# A minibinder for a DjlA N-terminal domain protein

The starting design is a 65-residue minibinder with two helices, the first of which makes most of the contact with the target, a co-chaperone DjlA N-terminal domain-containing protein from Bacteroidota. All structures and binding outcomes here are computed, not measured.

Target sequence: MSTSPKGRSIKLEHFANLVALAYSDNFLDEQEQAFLSERAEEYGLPADEVQKLIKTADELKFIVPLNEEEKEEQLSDIVYMAMIDGDVHEKEYQLCLAIAEKLGFRKKDLDYVIELTKKLWS

Starting design: MSEEREIIRELRIILRRLFRLMVRIIIYMERNGEGDEVLESIMEVLASIIREINRMIKEIKERMQ

Along the binder's first helix, R9, R12 and R16 face the target's acidic E38, E41 and E42, while R20, R24 and R31 pair with its E73, E72 and E68. Binder residues F19, V23, I26 and I27 lie against a largely nonpolar surface, and the second helix rests on target L120 and W121. Each variant is compared with the parent sequence, the best design up to that point.

## 1. F19A/I27L

What happens when F19 shrinks to alanine and I27 becomes leucine?

The pair is predicted to be very harmful. In the parent sequence, F19 nestles among target S76, V79, Y80, T117 and W121, and I27 meets target L75, F105 and D109. The variant cannot be placed reliably on the target. Losing the ring is a plausible cause, but its effect cannot be separated from that of I27L.

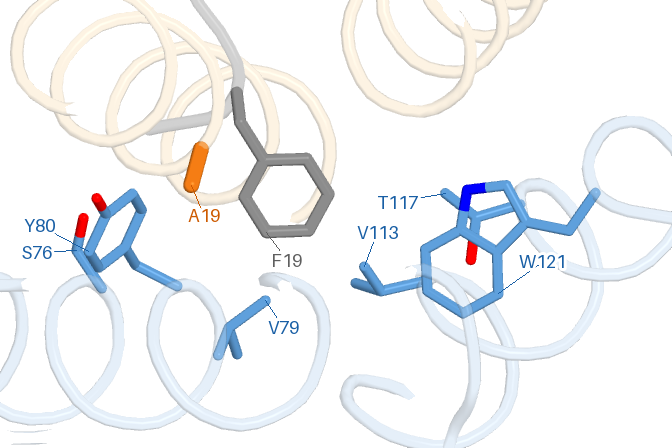
F19A, with the old side chain in gray, the new one in orange and target residues including V79, Y80 and W121 in blue. These views use one predicted model apiece and draw its polar contacts as dashes; the text goes by what most predictions agree on, which may be fewer bonds.

## 2. F19K/I26L/A47L

How does lysine at 19 fare alongside leucines at 26 and 47?

This variant is inferior by the score. Originally, I26 touches target Y112, V113 and L116, and A47 touches target L120. No dependable model shows the new contacts. Burying a charge in the ring's mostly nonpolar site is probably costly, though either leucine may contribute.

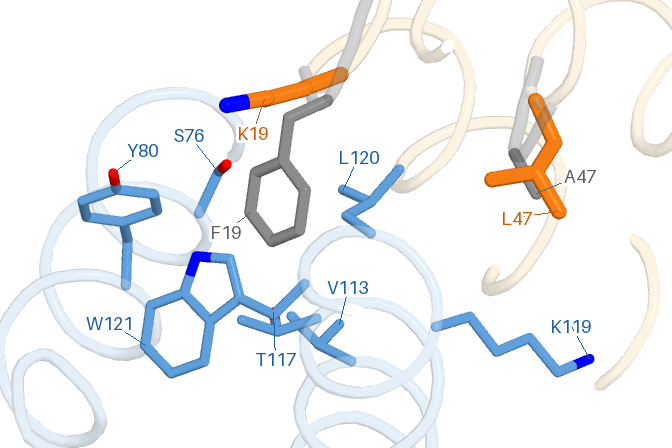
F19K and A47L, with target residues including Y80, T117, L120 and W121.

## 3. I13R/L15Y

Do arginine at 13 and tyrosine at 15 make a difference?

They are predicted to be harmless but bring no gain, so the parent sequence stays. I13 has no stable contact, and R13 only grazes target E42. Y15 keeps leucine's contact with target Y80 and also reaches target W121, forming a hydrogen bond. Binder I50 loses its own contact with W121, so gain and loss may cancel.

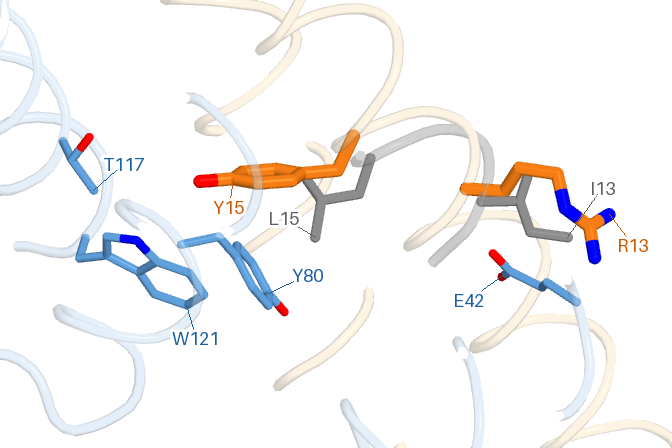
L15Y and I13R beside target E42, Y80, T117 and W121.

## 4. E6R/R24K

What follows from reversing the charge at 6 and placing lysine at 24?

The result is superior by the score and becomes the parent sequence. R24 forms a salt bridge with target E72, whereas K24 bridges to E69 as well. Binder R9 and R20 also gain contacts with target E38 and S76, respectively. Position 6 has no lasting contact in either form, but a positive charge there may suit the acidic target at a distance, so either mutation could be responsible.

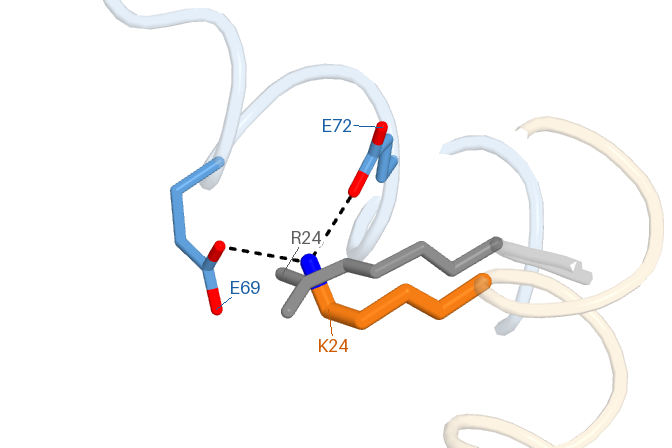
R24K beside target E69 and E72.

## 5. R12V/E30L/R31K

How does the binder respond to valine at 12, leucine at 30 and lysine at 31?

Together they are predicted to be harmful. V12 gives up the salt bridge to target E38, and K31 gives up the one to target E68, merely brushing E72. L30 keeps contact with target Y112 and removes a negative charge beside target D109. The lost charge pairs may outweigh that relief.

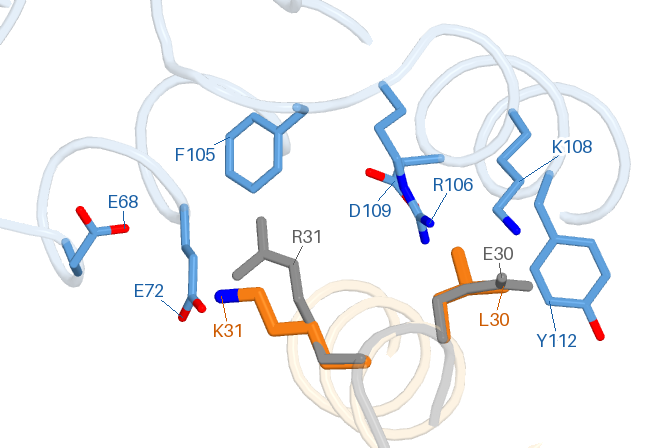
E30L and R31K, with target residues including E68, E72, D109 and Y112.

## 6. R12H

What does histidine at 12 do on its own?

By the score, it is inferior. R12 pairs with target E38, while the shorter, mostly neutral histidine makes only glancing contact with target Y80. Binder R9 and R16 lose their contacts with E38 too. Although binder R31 gains a salt bridge to target D109, the result suggests that a long, positive side chain at 12 helps seat this end of the helix.

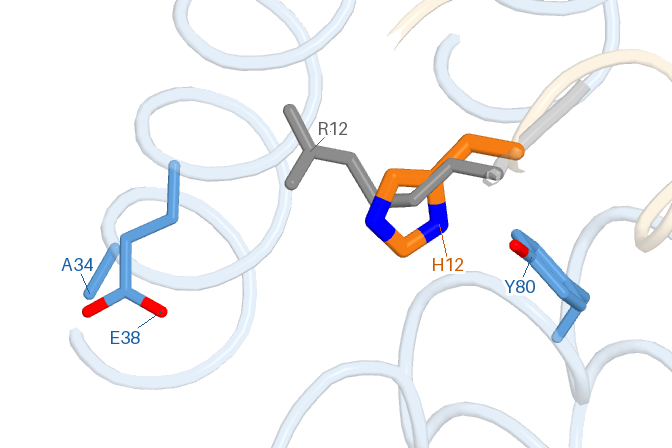
R12H near target A34, E38 and Y80.

## 7. R16I

What if isoleucine replaces the arginine one helical turn further along?

The mutation is predicted to be helpful and is carried forward. R16 lies against target F35 and Y80 and bridges to E38 and E42, but it also sits close to the target's positive R39. I16 keeps the aromatic contacts and touches R39 without repulsion, while binder R9 gains hydrogen bonding to target S37. This site appears to suit a nonpolar side chain, even at the price of salt bridges.

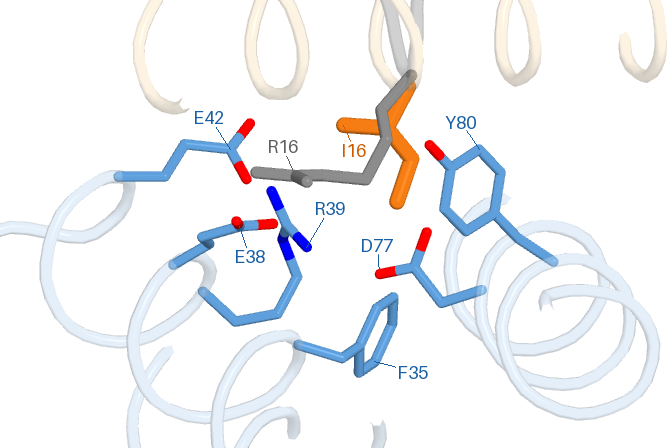
R16I among target F35, E38, R39, E42, D77 and Y80.

## 8. R9Y/R20K

How do tyrosine at 9 and lysine at 20 compare with the arginines?

The variant is inferior by the score. Y9 rests against target E38 and E41 but lacks arginine's salt bridge to E41 and hydrogen bonding to S37. R20 bridges to target E42 and D77 and hydrogen bonds to Y43; K20 bridges to E73 and D77, leaving E42 and Y43 behind. Either loss of polar contacts could explain the decline.

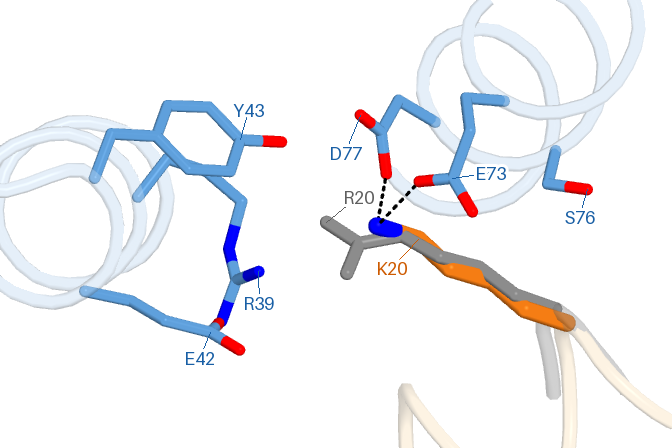
R20K, with target residues including E42, Y43, E73 and D77.

## 9. R12W/R20Q/K24R

What comes of tryptophan at 12, glutamine at 20 and a return to arginine at 24?

The combination is predicted to be severely harmful. In the parent sequence these positions all form salt bridges: R12 with target E38, R20 with E42 and D77, and K24 with E72. The variant's placement is too uncertain to read contacts from, but removing positive charges that face an acidic surface is a likely factor.

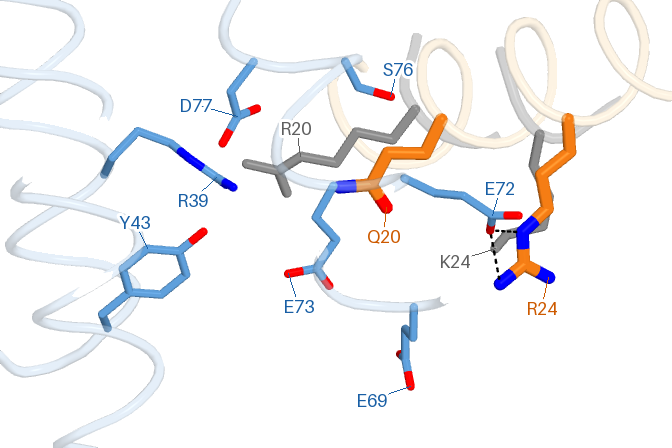
R20Q and K24R, with target residues including E69, E72, E73 and D77.

## 10. R20S

What is the effect of serine at 20 alone?

It is far inferior by the score. Serine hydrogen bonds to target E73 but loses arginine's links to target E42, Y43 and D77. New contacts from binder R17 and R51 do not compensate. Arginine's reach and broad, charged tip seem well suited to joining separate target helices here, despite the nearby target R39.

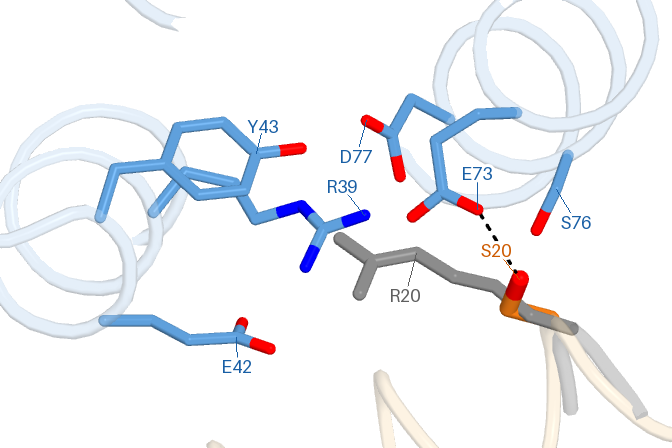
R20S, with target residues including E42, Y43, E73 and D77.

## 11. M1S/R20N

How does asparagine at 20 fare, together with serine at the first position?

This pair is predicted to be harmful. Position 1 has no stable contact before or after. N20 touches and hydrogen bonds to target S76, but arginine's salt bridges are gone, which again suggests that a short, neutral side chain cannot fill the same role.

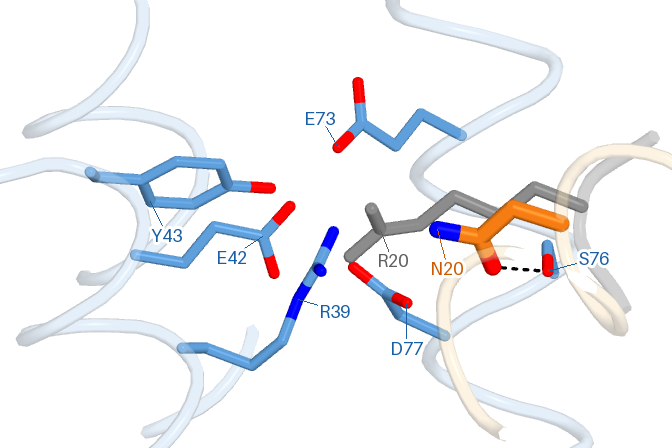
R20N, with target residues including E42, S76 and D77.

## 12. I13K

Does a lysine at 13 change the picture?

The mutation is predicted to be harmless, with no real advantage, and is not kept. I13 by now touches target E42, and K13 instead forms a salt bridge with target E41. Meanwhile, binder R17 loses its bridge to E42, so one charge pair may simply replace another.

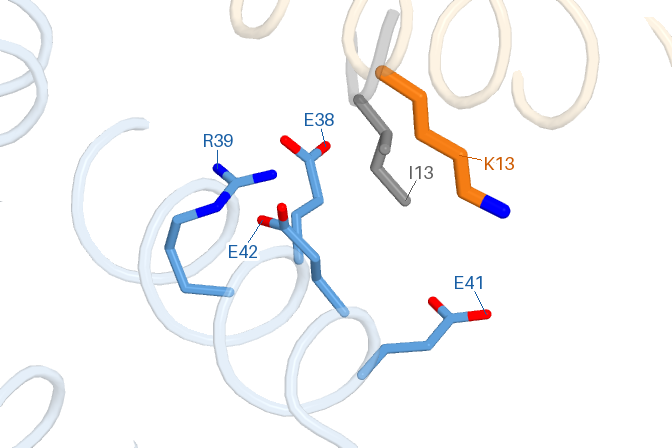
I13K near target E38, R39, E41 and E42.

## 13. I26M/E30V/M43L

What results from methionine at 26, valine at 30 and leucine at 43?

The variant is superior by the score and takes over as the parent sequence. M26 retains contact with target Y112 and L116 and adds V113. E30 pairs with target K108 but lies near the negative D109, whereas V30 fits against both and against Y112. On the second helix, position 43 shifts from target L116 to L120. Binder I27 also gains contact with target L75 and V113. Closer nonpolar packing and less repulsion probably help, though no single mutation can take the credit.

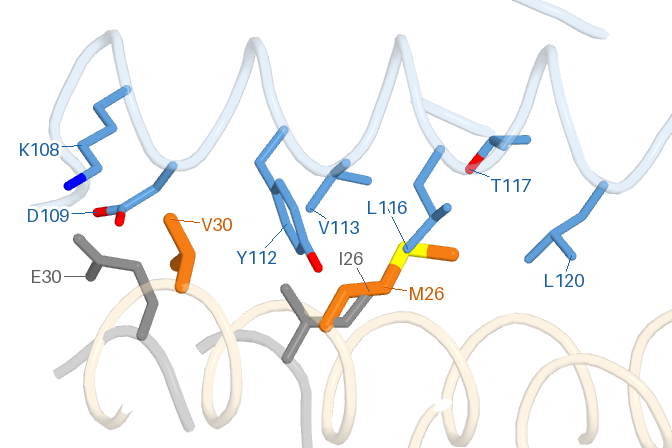
E30V and I26M, with target residues including K108, D109, Y112, V113 and L116.

## 14. R20S/G35E/I53L

How does serine at 20 behave with glutamate at 35 in the loop and leucine at 53 in the second helix?

These mutations are predicted to be very harmful. In the parent sequence, R20 bridges to target E42, E73 and D77, while S20 only skims target S76. Positions 35 and 53 have no lasting target contact in either form, making R20S the likeliest cause, in line with variant 10.

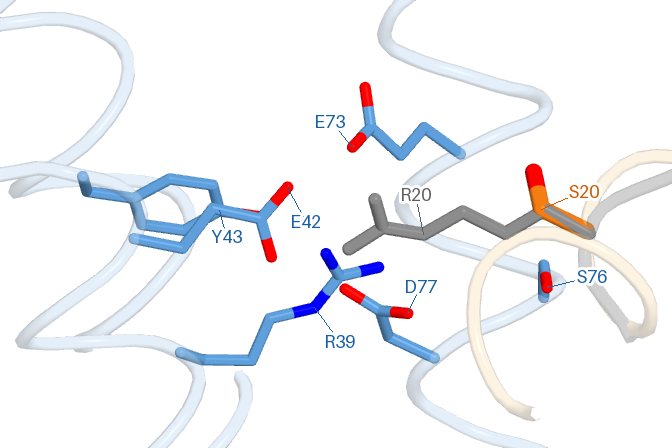
R20S among target R39, E42, Y43, E73, S76 and D77.

## 15. R20S/G35E

What happens with R20S and G35E when I53 is left in place?

By the score, this is also far inferior to the parent sequence. S20 again trades arginine's salt bridges for a faint contact with target S76, and E35 finds no stable partner on the target. The large drop therefore does not require I53L.

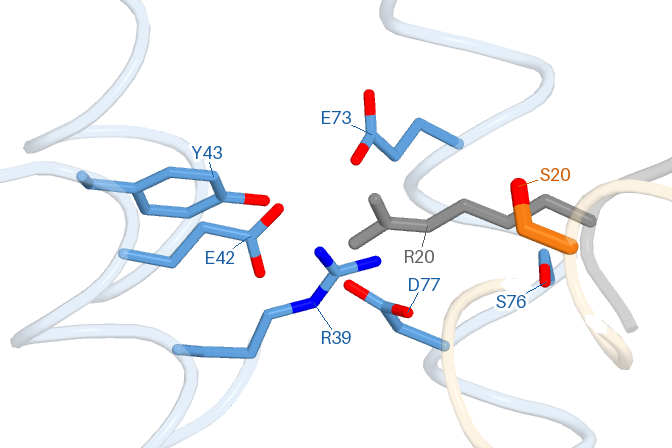
R20S, with target residues including E42, E73, S76 and D77.

## 16. V23A

What does alanine do in place of valine at 23?

It is predicted to be harmful. V23 touches target S76 and V113, but alanine reaches only S76. Binder R20 also loses contact with S76, and binder I27 with V113. Valine's branches probably fill a space that supports the neighboring helical turns.

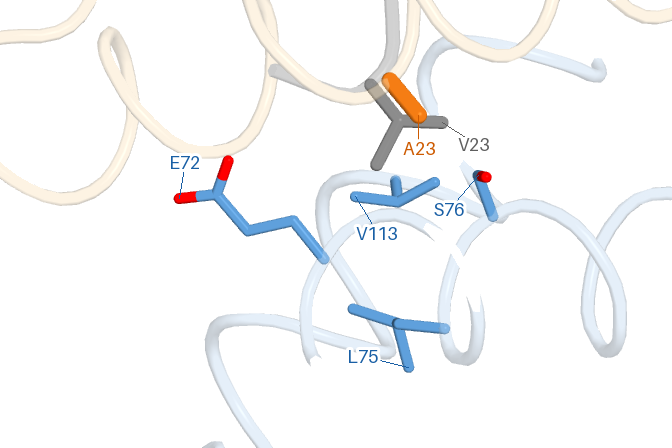
V23A beside target E72, L75, S76 and V113.

## The resulting design

The best design is variant 13, which carries E6R/R16I/R24K/I26M/E30V/M43L relative to the start. It is far superior to the starting design by the score, and its interface is modelled with confidence.

Final sequence: MSEERRIIRELRIILIRLFRLMVKIMIYMVRNGEGDEVLESILEVLASIIREINRMIKEIKERMQ

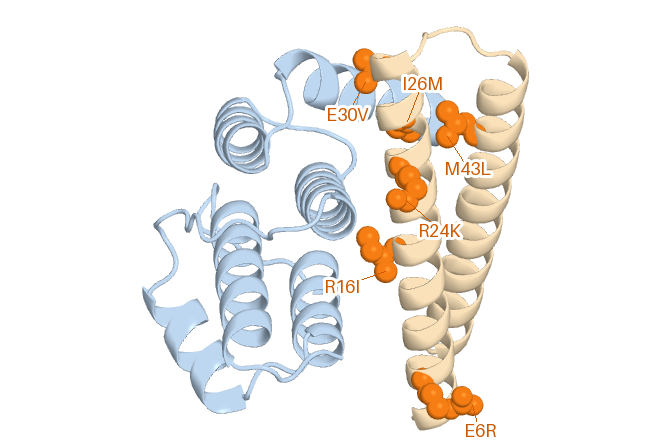
The final complex, with the target in pale blue, the binder in pale orange and side chains that differ from the start as orange spheres.

## What this target wants from a binder

The predictions favor a helix with a nonpolar strip bordered by positive side chains. The clearest preference is for arginine at binder position 20, facing target E42, E73 and D77; every variant that replaces it falls behind. Arginine is also favored at 12, opposite target E38. Binder R9, K24 and R31 supply further salt bridges, though they are changed only in combination.

Along the strip, the predictions prefer isoleucine to arginine at 16, against target F35 and Y80, and valine to alanine at 23, against target V113. Combined mutations also support keeping the aromatic F19 among target V79, Y80 and W121, and placing nonpolar M26 and V30 by target Y112 and L43 by target L120.

The changes to avoid are those that shorten or neutralize R12 or R20, or that remove bulk at 19 or 23. An added salt bridge is no guarantee of better predicted binding: positive charge at 13 brings no gain, and position 16, beside target R39, does better without it.